User: How does a binder grip a surface crowded with carboxylates? This site on chorismate mutase mixes acidic helices and loops with a few lysines and hydrophobic side chains, and covering a charge means depriving it of water. The binder is a nanobody.

Target sequence: MVTAVRGATTVEFDTESDTIDRVLELVDNLFESNKLEEFNIISIIFSVTDDLVAINPAAALRAKGGYGDYPLFCTQEPKSIGALKQAIRVLITWNGDGTKGIPCYLHNAKVLRPDLV

Starting nanobody: QVQLQESGGGLVQAGGSLRLSCAASGGTISTYAMGWFRQAPGKEREFVAASSRSGVLTYYADSVRGRFTISRDNAKNTVYLEMNSLKPEDTAVYYCAAGKYVSEDNLGEEDYLFWGQGTQVTVSS

Structure prediction before any mutation:
Amino acid sequence: MVTAVRGATTVEFDTESDTIDRVLELVDNLFESNKLEEFNIISIIFSVTDDLVAINPAAALRAKGGYGDYPLFCTQEPKSIGALKQAIRVLITWNGDGTKGIPCYLHNAKVLRPDLV
Amino acid sequence: QVQLQESGGGLVQAGGSLRLSCAASGGTISTYAMGWFRQAPGKEREFVAASSRSGVLTYYADSVRGRFTISRDNAKNTVYLEMNSLKPEDTAVYYCAAGKYVSEDNLGEEDYLFWGQGTQVTVSS
């Protein structure tokens, strides 16, 4: 059964190292919380705000060798008034068992889902 | 099938430091969570430290927090345990283990699939 989950984080400094750490933190949490298995992954899609240019989040995900065999895609986050700055959002889609996905919102991205506390 | 081999154990004075290594063969550790456990004579094996597949998420037993550091180098297929400020109570056989997932709620040895043979650490006063 196709299942999807969203998450988001922010980057403190627009550098390769901070972006790599924040992307890996976010995706590690999503994989662990949802018990994701490699061959069940359909796709991982990132969006990034235009104020982050140091490294593509998809490249950041591959930086330490733990991810990368599934389709990865990255797009620019639409601009809007009052939008969160220096943000990376992710959508993970997989073949699941019907259990609802557990989202992950980290750092300043917690403001996007205050209902999750 | 992944096979794990620890090294770097030995005798050290209290307050000293050691670095343990866990080399993997027969498969990659890059998609595994990795953990360190220890067993003192006459005691049950206990959790020491764990690392998520990327190494960004780390977990420690309260008894070692601030003194021990787990790290990993997926390119070298190796996991490390840097042990500082060692105490006689740290004397044990240290085991490396590989499992699918690790989280704050899931640190028990039952979740680890592959285990090393262990390396002895002895801390003298």

Expert: Buried polar groups generally need partners to replace that water. The structures and outcomes discussed here all come from computation, and none is an experimental measurement. Numbering runs sequentially along each chain, without an antibody scheme.

At the start, the binder's CDR2 loop hydrogen-bonds to target Asp28 through Ser52 and Ser54, forms a salt bridge to target Glu38 through Arg53, and rests Val56 and Leu57 on a helix. In CDR3, Lys100 pairs with target Glu37 and Tyr101 meets the target loop at Lys35 and Leu36. Each round edits the incumbent, the best design so far, and is compared with it.

User: What does S103D do in CDR3?

Expert: It ranks far worse. Binder Ser103 only grazes target Glu32, and so does the aspartate. Repulsion between the two carboxylates is a plausible cause, though the contacts themselves show no difference.

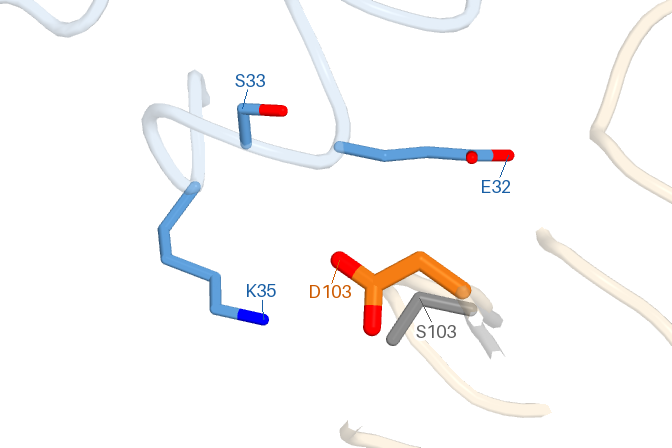
S103D is shown with the old side chain in gray, the new one in orange, and target Glu32, Ser33 and Lys35 in blue. Throughout, dashed lines are the polar contacts of just the one model drawn; the text counts only contacts that most of the models share.

User: And S52H, in CDR2?

Expert: Predicted affinity falls sharply. Binder Ser52 sits against target Asp28 and hydrogen-bonds to it, whereas the histidine variant cannot be placed reliably. The ring may be too bulky for that space.

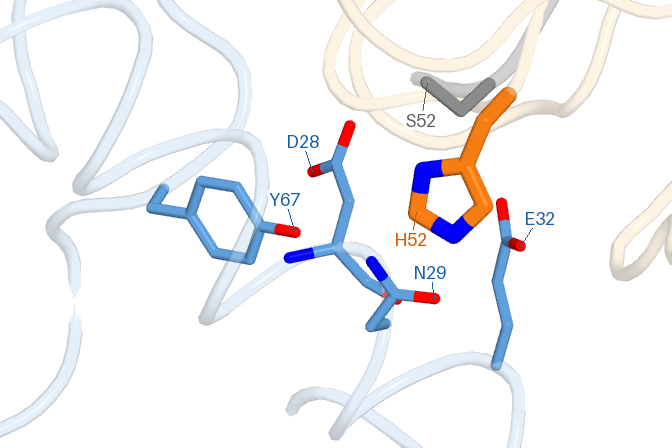
S52H is overlaid on the earlier pose, near target Asp28, Asn29, Glu32 and Tyr67.

User: What about S52T?

Expert: This is predicted to improve binding, and the variant becomes the incumbent. Threonine keeps the hydrogen bond and packing with target Asp28 and also touches target Glu32, while binder Leu57 loses its contact with Asp28. The added methyl probably fills a little space while preserving the hydroxyl's role.

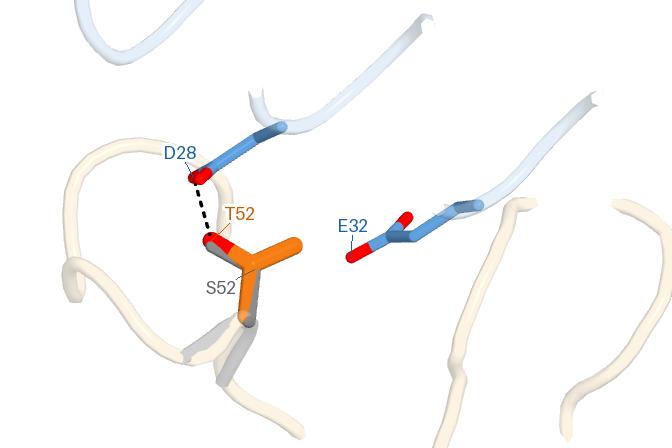
S52T appears beside target Asp28 and Glu32.

User: How does S54L fare in the same loop?

Expert: It brings a large predicted loss. Binder Ser54 touches target Leu24 and hydrogen-bonds to target Asp28; with leucine, no dependable complex emerges. A hydrocarbon side chain cannot make that bond, which may leave the carboxylate short of a partner.

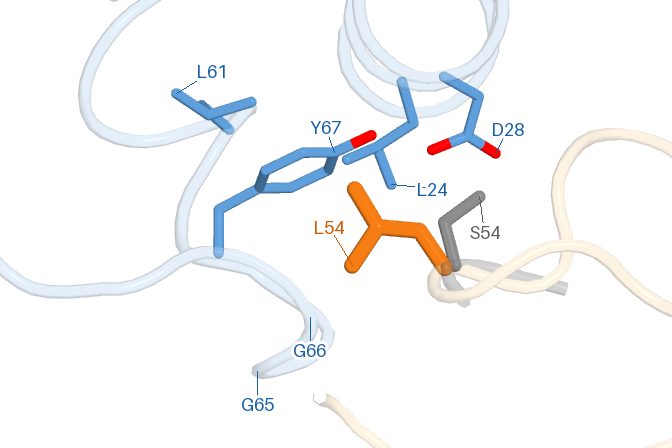
S54L is superimposed on the earlier pose, among target Leu24, Asp28, Leu61 and Tyr67.

User: What happens with Y59D, also in CDR2?

Expert: The design ranks far worse. Binder Tyr59 has no consistent contact with the target, and the variant's placement is uncertain, so contacts don't explain this. The tyrosine might support its own loop, or the acidic surface might repel the new charge.

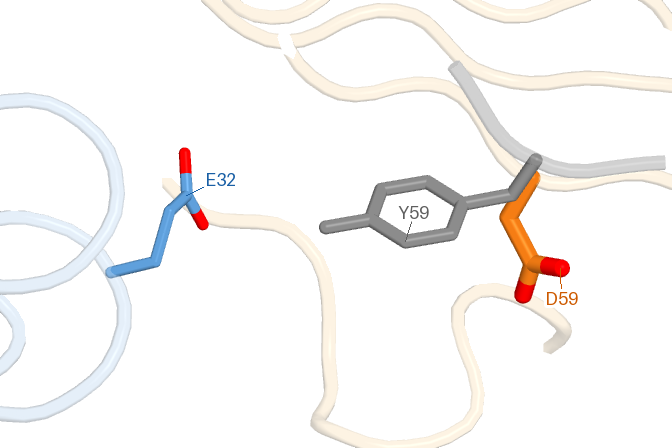
Y59D is shown with target Glu32.

User: And Y101L, in CDR3?

Expert: It is predicted to impair binding severely. Binder Tyr101 lies against target Glu32, Lys35 and Leu36, and hydrogen-bonds to the backbone of the latter two. The leucine variant has no trustworthy docked position. Perhaps leucine still takes up room at this polar spot while offering no side-chain hydrogen bond in return.

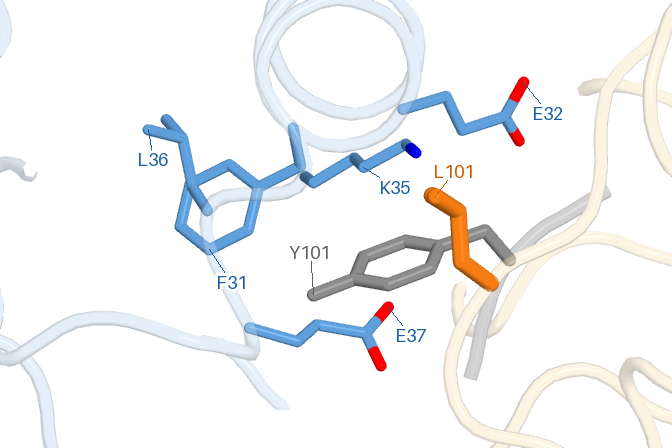
Y101L is drawn with target Phe31, Glu32, Lys35, Leu36 and Glu37.

User: How does Y101W compare?

Expert: Predicted affinity is about unchanged, so tyrosine stays. Tryptophan touches the same target residues plus Glu37, and keeps the bond to the Leu36 backbone but not to that of Lys35. Binder Leu57 also loses touch with target Glu25. These gains and losses may cancel.

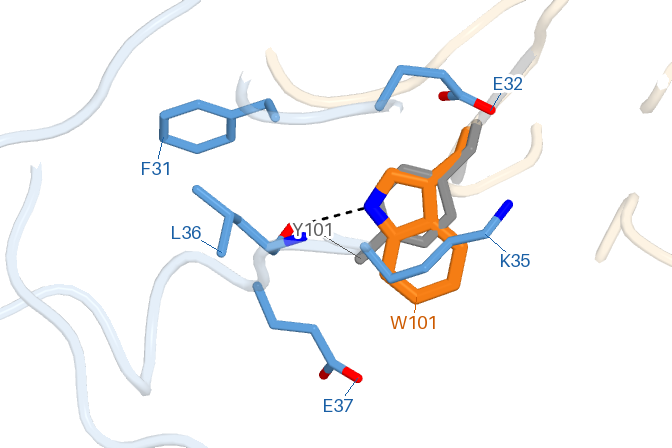
Y101W appears alongside target Glu32, Lys35, Leu36 and Glu37.

User: What does S30T do in CDR1?

Expert: It ranks level with the incumbent and is not kept. Serine and threonine both hydrogen-bond to the backbone of target Gly65, and the extra methyl appears to add nothing here.

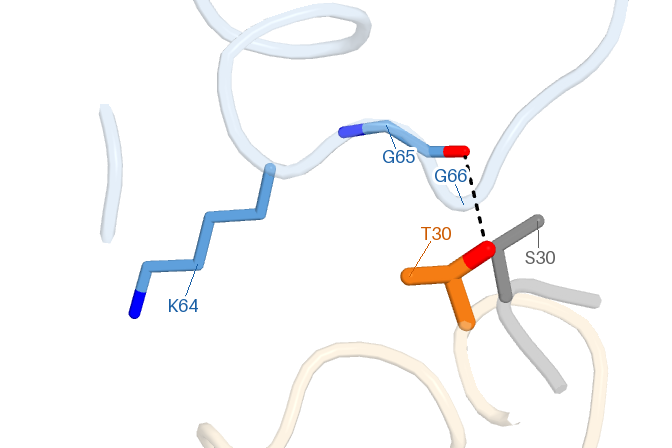
S30T is shown near target Lys64, Gly65 and Gly66.

User: What about S54A?

Expert: Predicted affinity falls steeply. Binder Ser54 meets target Leu24 and Asp28, but the alanine variant finds no convincing fit. Alanine is too small for crowding to be likely, which points to the missing hydroxyl and its bond to Asp28.

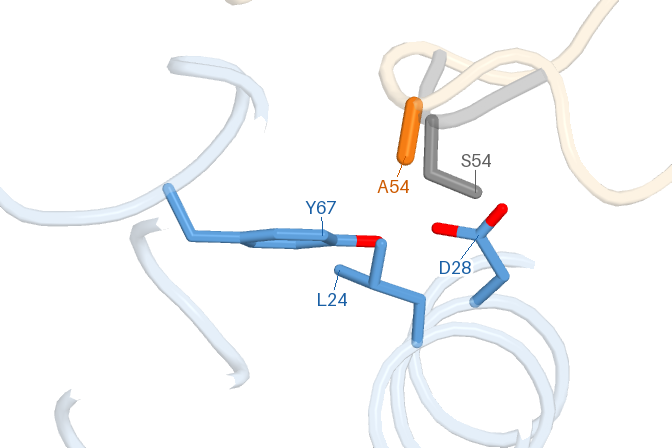
S54A is drawn with target Leu24, Asp28 and Tyr67.

User: And S30A?

Expert: There is no clear predicted gain or loss, and serine remains. Alanine gives up the hydrogen bond to target Gly65 and only brushes that residue and Gly66. The bond therefore seems dispensable: removing a hydroxyl can cost a great deal at one position and little at another.

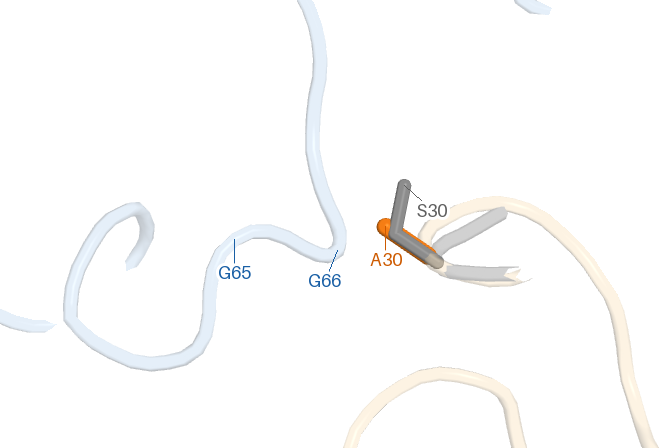
S30A appears next to target Gly65 and Gly66.

User: What comes of R53D in CDR2 together with S103A in CDR3?

Expert: The pair is predicted to diminish binding greatly. Binder Arg53 leans on target Phe31, Gly66 and Tyr67, bonds to the Gly66 backbone and pairs with Glu38, while binder Ser103 hardly reaches target Glu32. The variant's contacts cannot be read reliably. Reversing the charge beside Glu38 is the likelier culprit, but this round does not separate the edits.

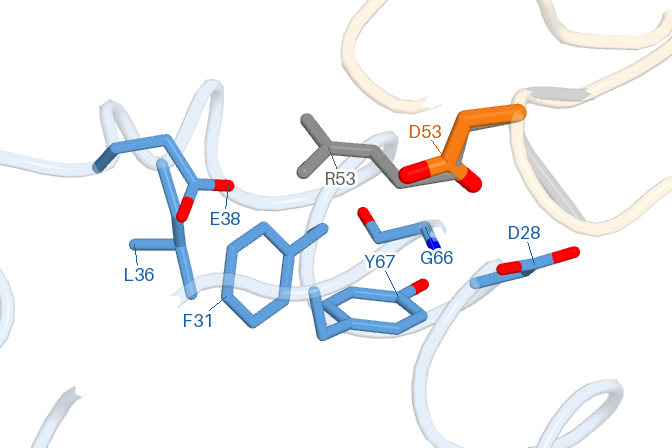
R53D is overlaid on the earlier pose, with target Phe31, Glu38, Gly66 and Tyr67.

User: How does L57K fare in CDR2?

Expert: It ranks far worse. Binder Leu57 rests against target Glu25, and with lysine the docking becomes uncertain. Leucine may suit the hydrocarbon stem of that glutamate, so an acidic neighbour need not call for a positive charge.

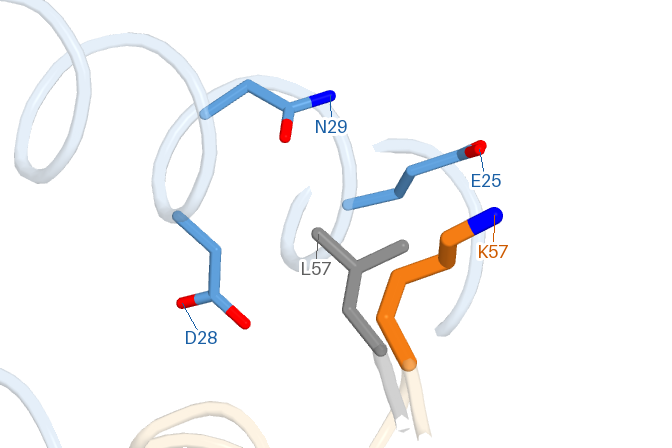
L57K is shown beside target Glu25, Asp28 and Asn29.

User: What about S54N combined with Y101S?

Expert: The result is a large predicted loss. The edits replace both the serine bonded to target Asp28 and the tyrosine bonded to the target backbone at Lys35 and Leu36, and no reliable arrangement follows. Either edit, or both, could be responsible.

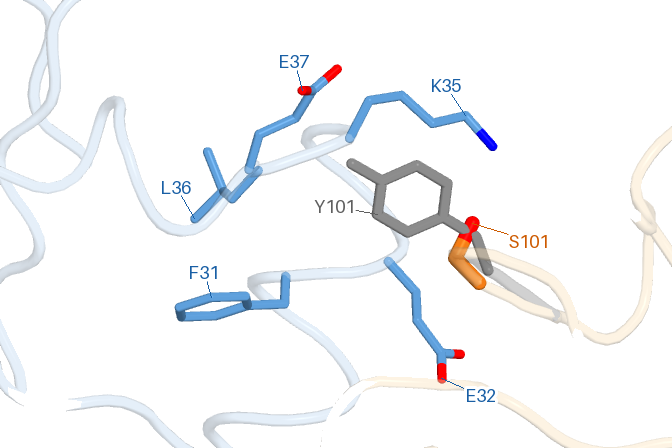
Y101S is superimposed on the earlier pose, near target Glu32, Lys35, Leu36 and Glu37.

User: And S54K?

Expert: It is predicted to impair binding heavily. Serine's contacts with target Leu24 and Asp28 give way to a complex too uncertain to interpret. Lysine could in principle pair with aspartate, but it is probably too long to do so from this position.

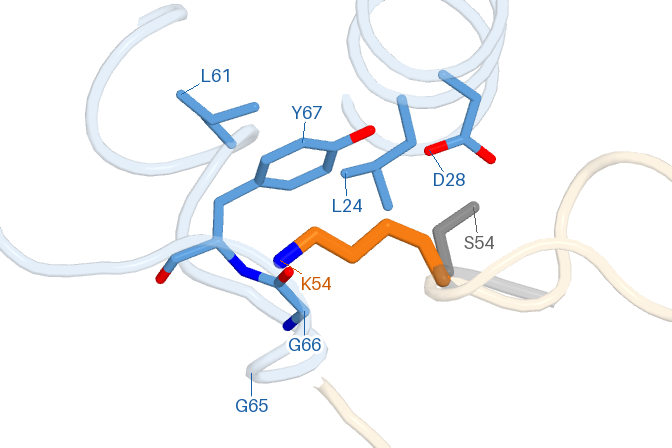
S54K is laid over the earlier pose, among target Leu24, Asp28, Leu61 and Tyr67.

User: What about S30N combined with Y101G?

Expert: Together they are predicted to boost binding, and both enter the incumbent. Binder Asn30 keeps the hydrogen bond to the backbone of target Gly65. Binder Gly101 gives up the tyrosine's contacts and instead bonds to target Glu32 through its own backbone.

Other contacts shift too. The backbone of binder Ser54 gains a bond to target Asp28, binder Lys100 bonds to the backbone of target Leu36, and binder Asp111 forms a salt bridge with target Lys35. Asn74, in the binder's framework, loses its bond to the backbone of target Lys64. Glycine's small size and flexibility may let CDR3 settle differently, although neither edit is tested alone.

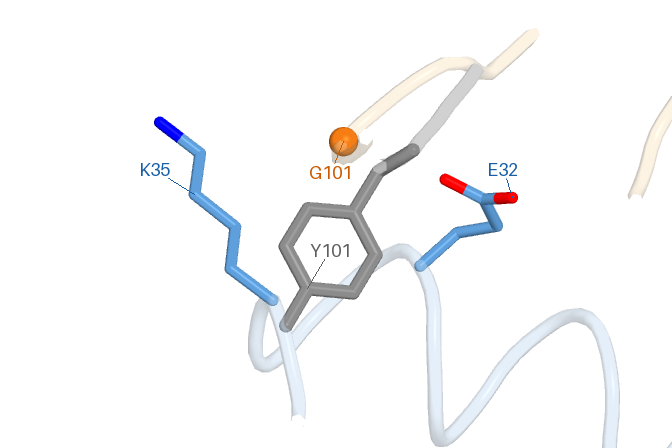
Y101G is shown with target Glu32 and Lys35, the old binder overlaid on the new pose.

User: What does S54A do in this background?

Expert: Predicted affinity again falls sharply. Binder Ser54 now engages target Asp28 through both backbone and side chain, while still touching target Leu24. Alanine could in principle keep the backbone bond, yet the variant cannot be positioned with confidence, suggesting that the hydroxyl still matters.

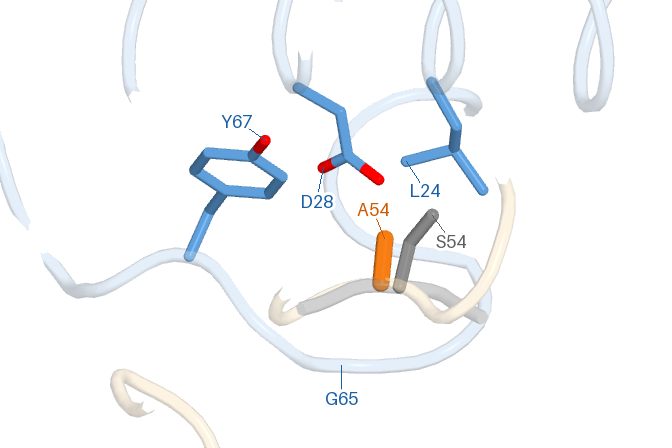
S54A appears with target Leu24, Asp28, Gly65 and Tyr67.

User: How about G101L?

Expert: That ranks far worse. Binder Gly101 offers its backbone to target Glu32, whereas the leucine variant lacks a well-defined binding mode. A branched side chain may obstruct that close approach, consistent with the earlier leucine result here.

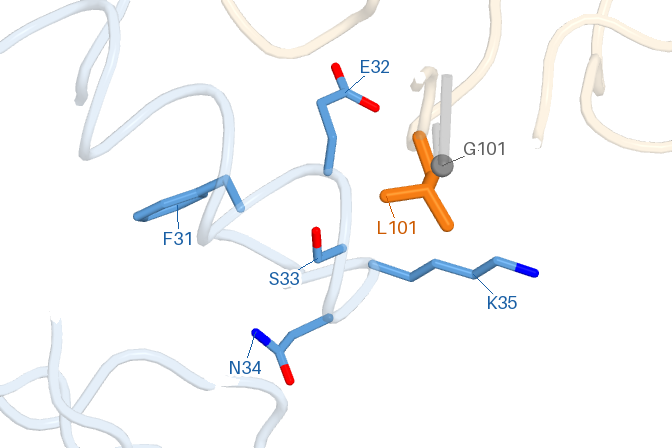
G101L is overlaid on the earlier pose, beside target Phe31 through Lys35.

User: And L57A?

Expert: It is predicted to diminish binding substantially. The edit trims away most of the side chain that meets target Glu25, leaving no credible placement. Since lysine also fares badly, leucine's nonpolar bulk probably helps, either at the contact or in shaping CDR2.

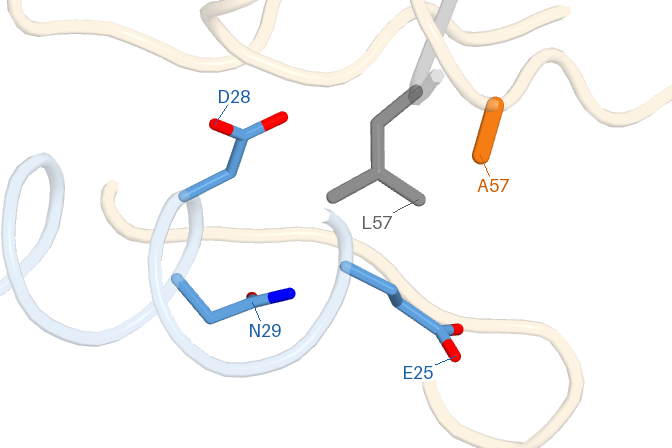
L57A is drawn with target Glu25, Asp28 and Asn29.

User: Which design comes out best overall?

Expert: The one carrying S30N, S52T and Y101G. It ranks far better than the start, and its interface is predicted with confidence.

Final nanobody: QVQLQESGGGLVQAGGSLRLSCAASGGTINTYAMGWFRQAPGKEREFVAASTRSGVLTYYADSVRGRFTISRDNAKNTVYLEMNSLKPEDTAVYYCAAGKGVSEDNLGEEDYLFWGQGTQVTVSS

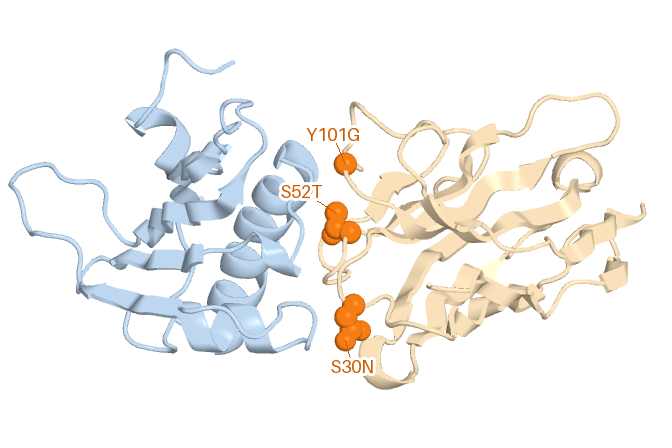
The whole final complex is shown with the target in pale blue, the binder in pale orange and the side chains that differ from the start as orange spheres.

User: So what does this target want from a binder?

Expert: The predictions favor compact hydrogen-bond donors around target Asp28: threonine at binder position 52 and serine at 54. Histidine at 52 brings a large predicted loss, as do alanine, leucine and lysine at 54. The rest of the CDR2 interface has Arg53 spanning target Phe31, Tyr67 and Glu38, with nonpolar Val56 and Leu57 against the helix at target Glu25.

In CDR3, the favored design presents the backbone of Gly101 and Val102 to target Glu32, and pairs Lys100 and Asp111 with target Glu37 and Lys35, respectively. Those salt bridges are modelled, but no edit probes them. At binder position 101, tyrosine and tryptophan rank alike, and glycine ranks better when accompanied by Asn30. Position 30 itself looks tolerant of small side chains.

The predictions argue against leucine at binder position 101, against shrinking Leu57 or swapping it for lysine, and against aspartate at 59, 103 and probably 53. Even on this acidic surface, they favor well-placed hydroxyls and backbone amides over either of the lysine substitutions tried.